# Substitutions in a minibinder designed against Acidiplasma pyrimidine dimer DNA glycosylase

The starting design is a helical minibinder of 88 residues, modelled against a largely helical surface of pyrimidine dimer DNA glycosylase from Acidiplasma. All structures and outcomes here are computed predictions, untested by experiment.

Target sequence: MRMWMVNPKYMCSSHLLGEHNEIHMAVGYLREGNHLGRYASEKLIQVNTMLSRHNQLVEEMLSRGYKHNSPLIFDPTEIAGHLFEWELSVVIDPKYSLNILMGRCSGCRERYLQNIGRMDLREKWEYAIHKQPNINNSSEKPKRYQVENAMQLLDDIL

Starting design: SKRERALKKFAKLLRSYGLLEGWVKAGVKILQKVLDNKRGEKIEEIIKFAKHVFEIFLVLVIKFGVKISEEDFKKFLDDLEEILKELE

Predicted starting complex, target first:
Amino acid sequence: MRMWMVNPKYMCSSHLLGEHNEIHMAVGYLREGNHLGRYASEKLIQVNTMLSRHNQLVEEMLSRGYKHNSPLIFDPTEIAGHLFEWELSVVIDPKYSLNILMGRCSGCRERYLQNIGRMDLREKWEYAIHKQPNINNSSEKPKRYQVENAMQLLDDIL
Amino acid sequence: SKRERALKKFAKLLRSYGLLEGWVKAGVKILQKVLDNKRGEKIEEIIKFAKHVFEIFLVLVIKFGVKISEEDFKKFLDDLEEILKELE
């Protein structure tokens, strides 16, 4: 079970539908009184945004012409009332998730390139400077995987 | 050669916009690939395609923390065009 928290427009159909399905599975798992364990320690499930994320995924699914007939309905105390504070405090970094998807999935790379490539120059720059909550690493030497993923991404249009 | 000179100028251009060597090497490799893939095409088509590629490259560079102003973002593409015109 894994939430990506990446803009759904950048996700291929497999990852889009997969994350939607995995949120439903996570709700069921938590409804049974389970703890997240590694799903929390590995930052795979962000409990406080499961509903809003589900609805974002649904909005994108509908925009692509997919049908959606499975509303997500739950009692917050039934899902999160038994969880430890450290499980509830998990925050997924969308930039980190995006880097993983760009490195592993050609469908997600293709969609990302199409969405960025349609922007005019000002839109590209505004998108590029849009701040993430944590920018402490922004002034550091680039990580090798960041540069390699950027090169792989651009190879799709070369 | 004209190509080797253009690549050296491009590396210098990338450094002038504050890119560290990891990004400079990546940018030069990407331009090499652009020139290889567009061998034999008209210079105007090479420039158009290169600008498209490097617009996206700059988006990624900025997302990973390099500070580039909107003015410099636009100027970079003009400077790239001037370098590529020398291949004529």
């Amino acid at each position: 079970m894994r939430m990506w928290m990446v803009n759904p427009k950048y996700m291929c159909s497999s990852h889009l539908l997969g994350e939607h399905n995995e949120i439903h599975m996570a709700v069921g798992y938590l409804r049974e009184g389970n703890h997240l364990g590694r799903y929390a320690s590995e930052k795979l499930i962000q409990v406080n945004t499961m509903l809003s994320r589900h609805n974002q995924l649904v909005e994108e699914m509908l925009s692509r012409g997919y049908k959606h007939n499975s509303p997500l309905i739950f009692d917050p105390t039934e899902i999160a009332g038994h969880l430890f504070e450290w499980e509830l405090s998990v925050v997924i970094d969308p930039k980190y998730s995006l880097n993983i998807l760009m490195g592993r999935c050609s469908g997600c790379r293709e969609r990302y390139l199409q969405n960025i490539g349609r922007m005019d120059l000002r839109e590209k720059w505004e998108y590029a400077i849009h701040k993430q909550p944590n920018i402490n690493n922004s002034s550091e030497k680039p990580k090798r995987y960041q540069v390699e993923n950027a090169m792989q991404l651009l190879d799709d249009i070369l | 050669s004209k190509r080797e000179r253009a690549l050296k100028k491009f590396a210098k251009l990338l450094r002038s916009y504050g890119l560290l060597e990891g990004w400079v090497k990546a940018g030069v490799k990407i331009l090499q690939k652009v020139l290889d893939n567009k061998r034999g095409e008209k210079i105007e088509e090479i420039i158009k395609f290169a600008k498209h590629v490097f617009e996206i490259f700059l988006v990624l560079v900025i997302k990973f923390g390099v500070k580039i102003s909107e003015e410099d973002f636009k100027k970079f593409l003009d400077d790239l065009e001037e370098i590529l015109k020398e291949l004529e």

Binder helix 3 runs through the middle of the site, with Ile56 against target Leu113 and Leu154, and Val59 against target Lys124, Tyr127 and Ala128. Helix 2 follows the target's C-terminal stretch from Val147 to Leu158, while helix 4 covers target Leu121 and Trp125. Throughout, residues numbered up to 88 belong to the binder and higher numbers to the target. Each candidate is compared with the parent sequence, the best design up to that point.

(1) V59W/E70Y ranks far worse than the starting design. Binder Val59 originally rests on target Lys124, Tyr127 and Ala128, and Glu70 on Trp125, but the candidate cannot be placed reliably. Tryptophan may be too bulky for position 59, although its effect is inseparable from that of the tyrosine.

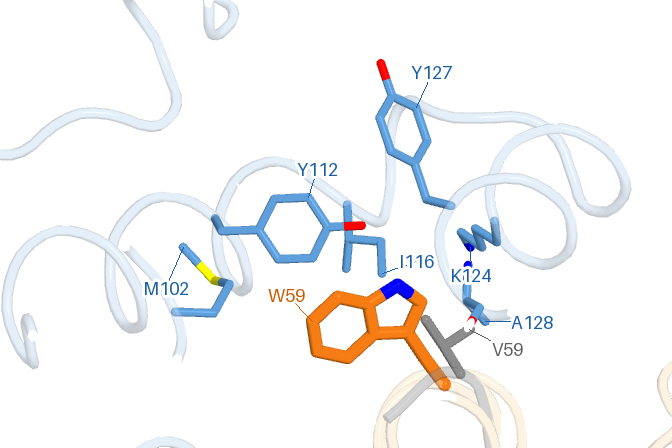
V59W near target Lys124, Tyr127 and Ala128, with the old side chain in gray, the new one in orange and target residues in blue. Throughout, dashed lines are the polar contacts of just the one model drawn; the text follows the consensus of the predictions, so the two can differ.

(2) G22A/K33A is a much poorer predicted binder. In the parent sequence, Gly22 only grazes target Val147, whereas Lys33 forms a salt bridge with Asp155 and lies against Leu158. Alanine cannot supply that charge pairing, a plausible cost, but the candidate has no dependable pose and either substitution could be responsible.

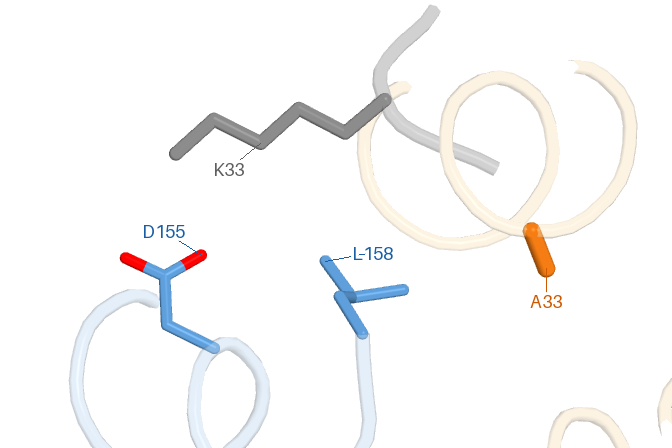
K33A, overlaid on the parent's pose, beside target Asp155 and Leu158.

(3) With V59L alone, predicted affinity decreases sharply. No convincing arrangement replaces the one in which valine meets target Lys124, Tyr127 and Ala128. Since leucine is also hydrophobic, the result suggests that this position depends on valine's small size or its branching close to the backbone.

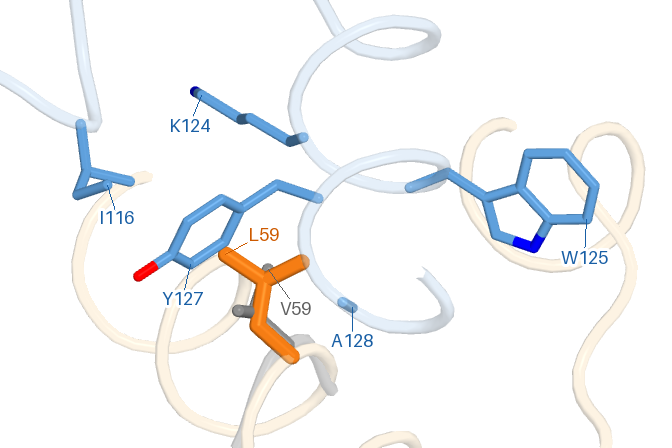
V59L among target Ile116, Lys124, Tyr127 and Ala128.

(4) N37K/H52Y ranks better and becomes the parent sequence. Binder Asn37 only brushes target Leu158, and His52 does the same at Gly117 and Ile157. After substitution, Lys37 settles against Leu158 and Tyr52 against Ile157. The longer side chains probably cover the target's hydrophobic terminus more fully, though neither can be credited alone.

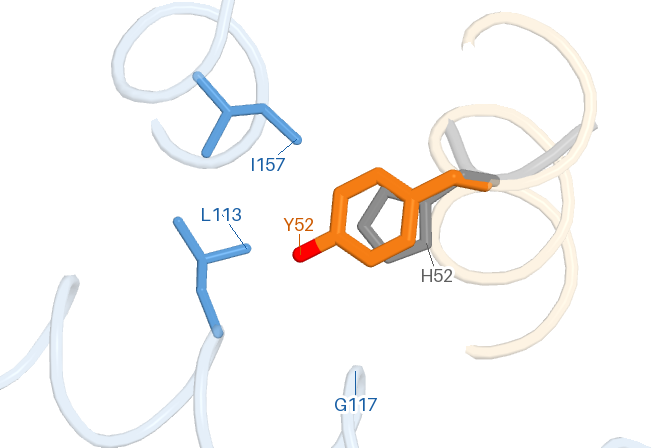
H52Y with target Leu113, Gly117 and Ile157.

(5) L20Y/A26Y comes out behind in the prediction. Both tyrosines keep their predecessors' target partners, Lys141 and Pro142 for position 20 and Met151 for position 26, but binder Lys29 loses its contact with Met151. A ring at position 26 may crowd that neighbor, although Tyr20 could also contribute.

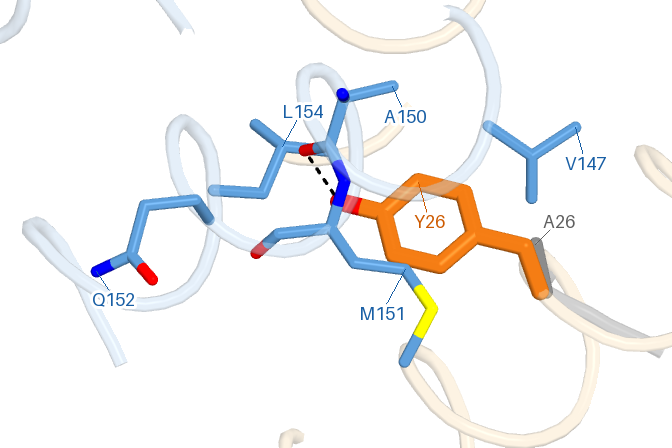
A26Y facing target Val147, Ala150, Met151 and Leu154.

(6) E70P/E88Q ranks about level with the parent sequence and is not adopted. Pro70 still touches target Trp125 but gives up the glutamate's salt bridge to Arg122, while binder Ile30 gains contact with Met151. Position 88 has no stable target partner in either form. The salt bridge therefore appears dispensable in this setting.

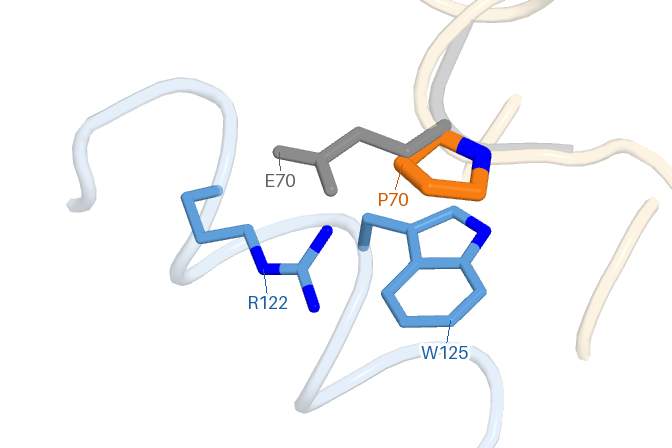
E70P next to target Arg122 and Trp125.

(7) The I56E candidate is predicted to bind far more weakly. Binder Ile56 sits among target Leu113, Ile116 and Leu154, and with glutamate there the complex is no longer modelled with confidence. The likely reason is the cost of stripping water from a carboxylate to bury it among nonpolar side chains.

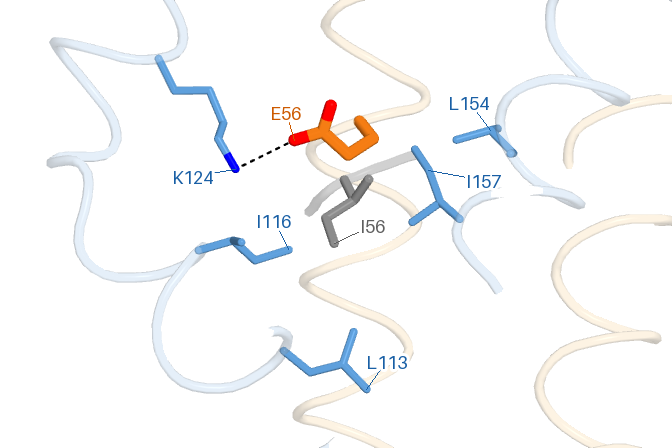
I56E amid target Leu113, Ile116, Leu154 and Ile157.

(8) V59D/S69M falls far behind in the prediction. The parent's Val59 fits against target Lys124, Tyr127 and Ala128, while Ser69 skims Trp125; the candidate's placement is uncertain. Aspartate is close to valine in size, so its charge may be the difficulty despite the nearby lysine. A contribution from Met69 cannot be excluded.

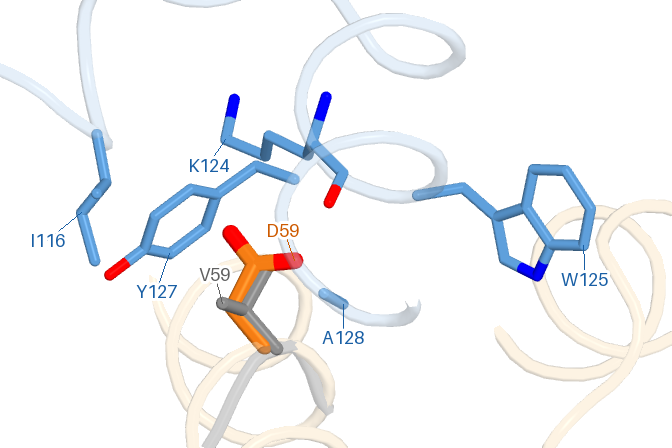
V59D, superimposed on the parent's pose, with target Lys124, Tyr127 and Ala128.

(9) For I56Y/E70D, predicted affinity decreases greatly. The substitutions alter both the binder's contact with target Leu113, Ile116 and Leu154 and its contact with Arg122 and Trp125, leaving no trustworthy pose. Because position 70 accepts proline in candidate 6, suspicion falls mainly on Tyr56, whose ring may not fit where isoleucine does.

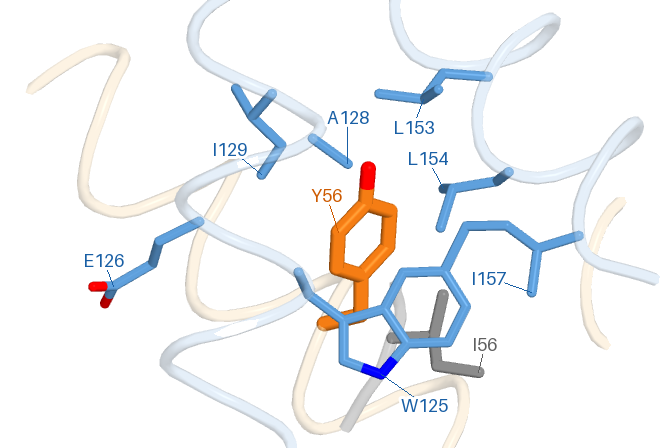
I56Y with target Trp125, Ala128, Leu153, Leu154 and Ile157.

(10) K37F/F73N ranks much worse. In the parent sequence, Lys37 lies on target Leu158, and Phe73 spans Leu121, Lys124 and Trp125. The candidate has no well-defined binding mode. A small polar amide is probably a poor cover for the leucine and tryptophan, though Phe37 may share the blame.

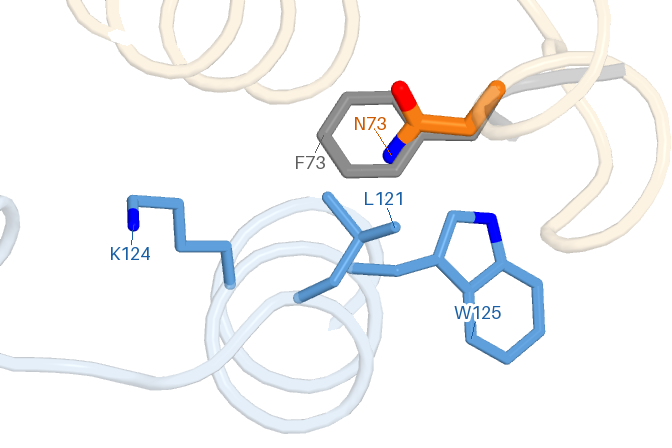
F73N, placed on the parent's pose, opposite target Leu121, Lys124 and Trp125.

(11) F64S/F73V gives a far poorer predicted binder. It removes two binder rings, one against target Asn99 and Gln146 and the other against Leu121, Lys124 and Trp125, and no reliable complex emerges. The shorter side chains presumably cannot reach across these surfaces, but their separate costs are unknown.

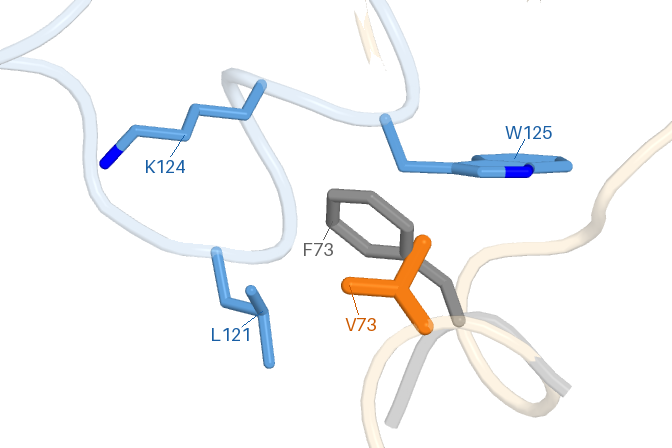
F73V, overlaid on the parent's pose, near target Leu121, Lys124 and Trp125.

(12) L20P comes out ahead in the prediction and is carried forward. Binder Leu20 leans on target Lys141 and Pro142, whereas proline makes no lasting contact, and binder Trp23 exchanges Pro142 for Gln146. These contacts do not readily explain the gain. Proline restricts the backbone and may favor a suitable shape in the loop before helix 2.

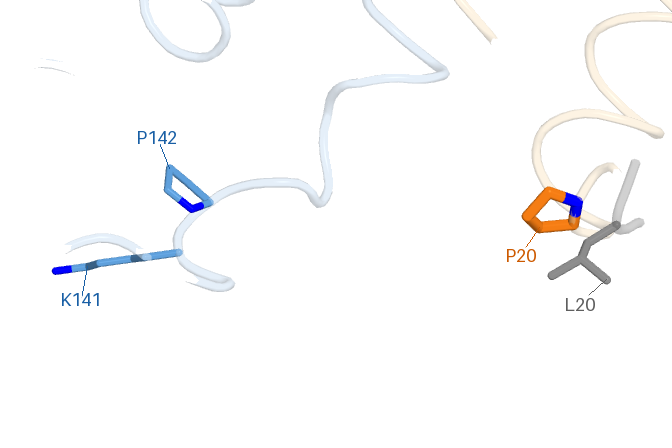
L20P alongside target Lys141 and Pro142.

(13) With F49D/L60Q, predicted affinity increases greatly, and both substitutions enter the parent sequence. Gln60 keeps leucine's contacts with target Ala150 and Leu153, loses Met102, and forms a hydrogen bond to Tyr112 where leucine offers only nonpolar contact. Asp49 gives up phenylalanine's contact with target Leu158, which also parts from binder Val53 but now meets Val34. Elsewhere on the binder, Ile30 gains Met151, Trp23 returns from Gln146 to Pro142, and Phe64 loses Lys95. Giving the target tyrosine a polar partner is an attractive explanation, but neither substitution is tested alone.

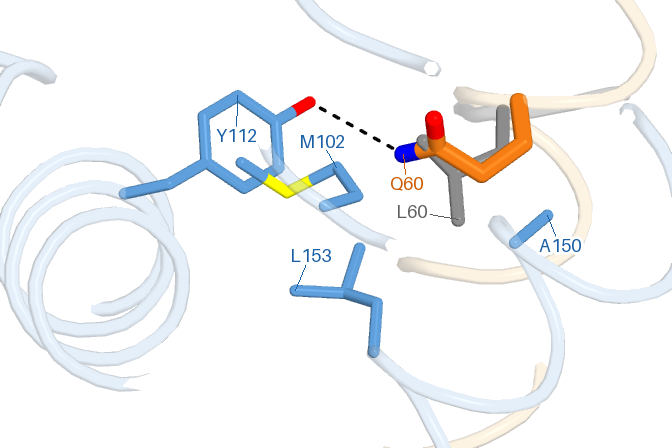
L60Q among target Met102, Tyr112, Ala150 and Leu153.

(14) E55P/E70K is predicted to bind much more weakly. The parent's Glu55 contacts target Leu121 and forms a salt bridge with Lys124, while Glu70 lies against Arg122 and Trp125. The candidate finds no credible placement. Proline removes the charge and may distort helix 3, and Lys70 may be repelled by the target arginine.

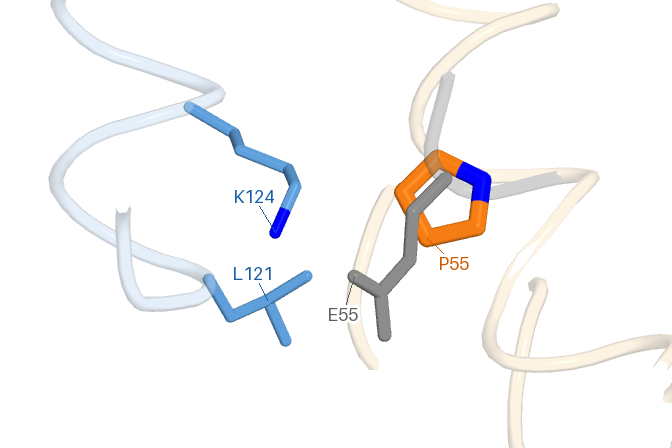
E55P, superimposed on the parent's pose, beside target Leu121 and Lys124.

(15) K33H/V53T ranks worse. Binder Lys33 has a salt bridge to target Asp155 and a firm contact with Leu158, but histidine scarcely reaches either. Likewise, Val53 rests on Ile157, whereas threonine only grazes Leu154, Ile157 and Leu158. A shorter, mostly neutral residue at 33 and a hydroxyl facing nonpolar surface at 53 could each account for the decline.

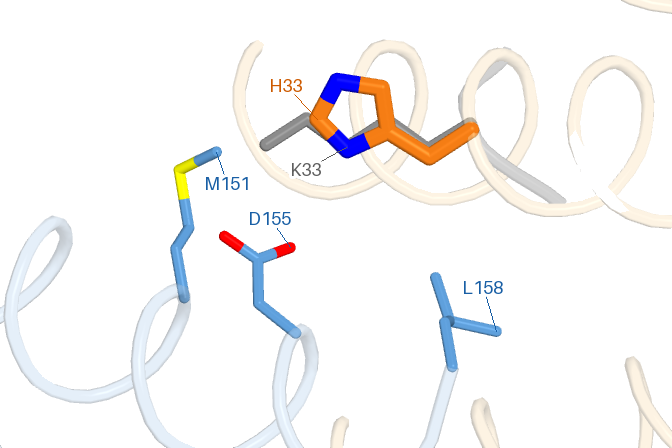
K33H near target Met151, Asp155 and Leu158.

(16) K38G/F64R comes out far behind in the prediction. Binder Phe64 touches target Tyr96, Asn99 and Gln146, of which arginine retains only Gln146. Position 38 has no steady partner before or after, while target Leu158 shifts from binder Val34 to Val53. Lost aromatic packing is a likely cause, and glycine may also loosen helix 2.

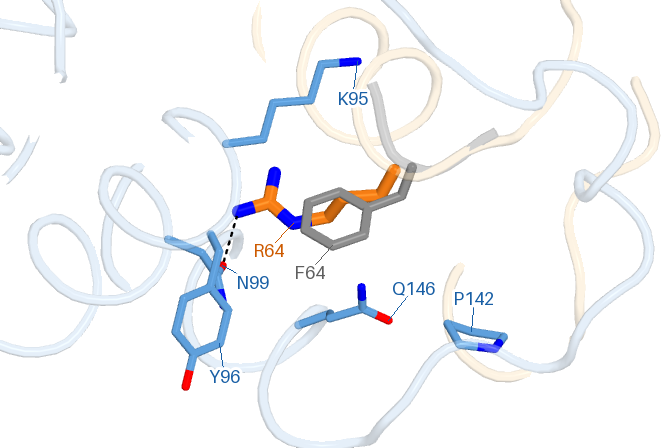
F64R with target Lys95, Tyr96, Asn99 and Gln146.

(17) Predicted affinity decreases steeply with I62E/E70K. Binder Ile62 normally covers target Ala128 and Ile129, and Glu70 adjoins Arg122 and Trp125; the new contacts cannot be assigned with confidence. A charge facing two nonpolar residues seems unfavorable, but E70K also occurs in candidate 14 and could contribute to both results.

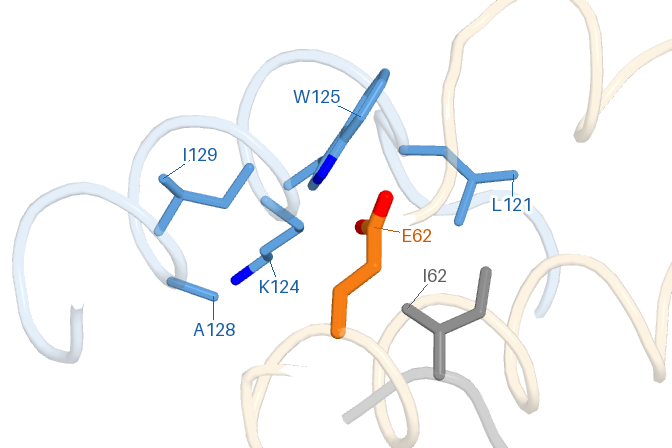
I62E near target Trp125, Ala128 and Ile129.

(18) K37L/F73M ranks far worse. Leu37 still meets target Leu158, Met73 retains phenylalanine's partners Leu121 and Trp125, and binder Lys63 and Phe64 gain a backbone hydrogen bond and a packing contact, respectively, with Lys95. The contacts leave this outcome unexplained. Flexible methionine may simply match the surface less well than a flat ring.

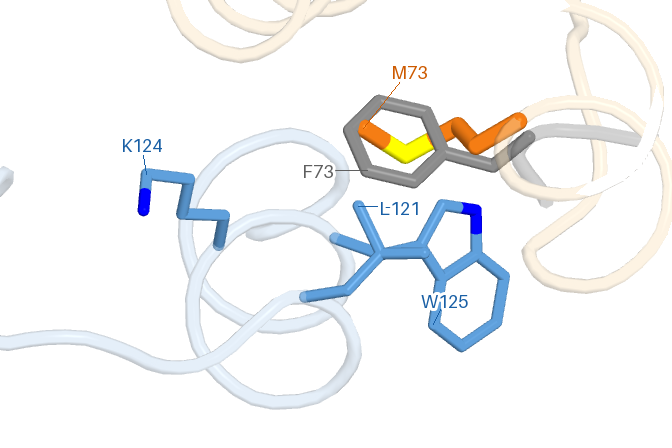
F73M facing target Leu121, Lys124 and Trp125.

Candidate 13 is the best design overall. It carries L20P/N37K/F49D/H52Y/L60Q, has a confidently modelled interface, and is predicted to bind far more tightly than the starting design.

Final design: SKRERALKKFAKLLRSYGLPEGWVKAGVKILQKVLDKKRGEKIEEIIKDAKYVFEIFLVQVIKFGVKISEEDFKKFLDDLEEILKELE

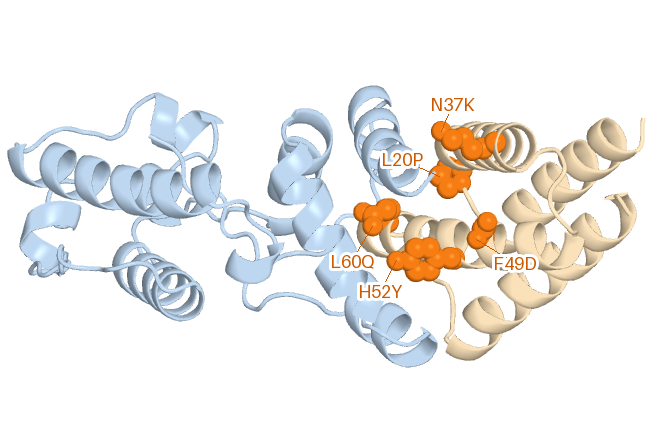
The final complex, with the target in pale blue, the binder in pale orange and side chains that differ from the starting design as orange spheres.

The predictions favor a binder whose helix 3 presents closely fitting hydrophobic side chains: isoleucine at 56 for target Leu113, Ile116, Leu154 and Ile157, and valine at 59 for Lys124, Tyr127 and Ala128. Single substitutions support both preferences. Paired substitutions suggest, less directly, isoleucine at 62 for Ala128 and Ile129, phenylalanine at 64 for Tyr96, Asn99 and Gln146, and phenylalanine at 73, on helix 4, for Leu121 and Trp125.

Polar residues appear favored where the target offers a partner, as with binder Gln60 and target Tyr112, Lys33 and Asp155, and Glu55 and Lys124. The evidence for Gln60 is shared with Asp49. At the edges, the predictions favor Lys37 and Tyr52 together over target Leu158 and Ile157, and proline in the loop at 20.

They disfavor charge at 56 and even modest extra bulk at 59. Other likely liabilities are a large ring at 56, acidic residues at 59 or 62, replacement of the rings at 64 and 73, shortening of Lys33, and proline within helix 3.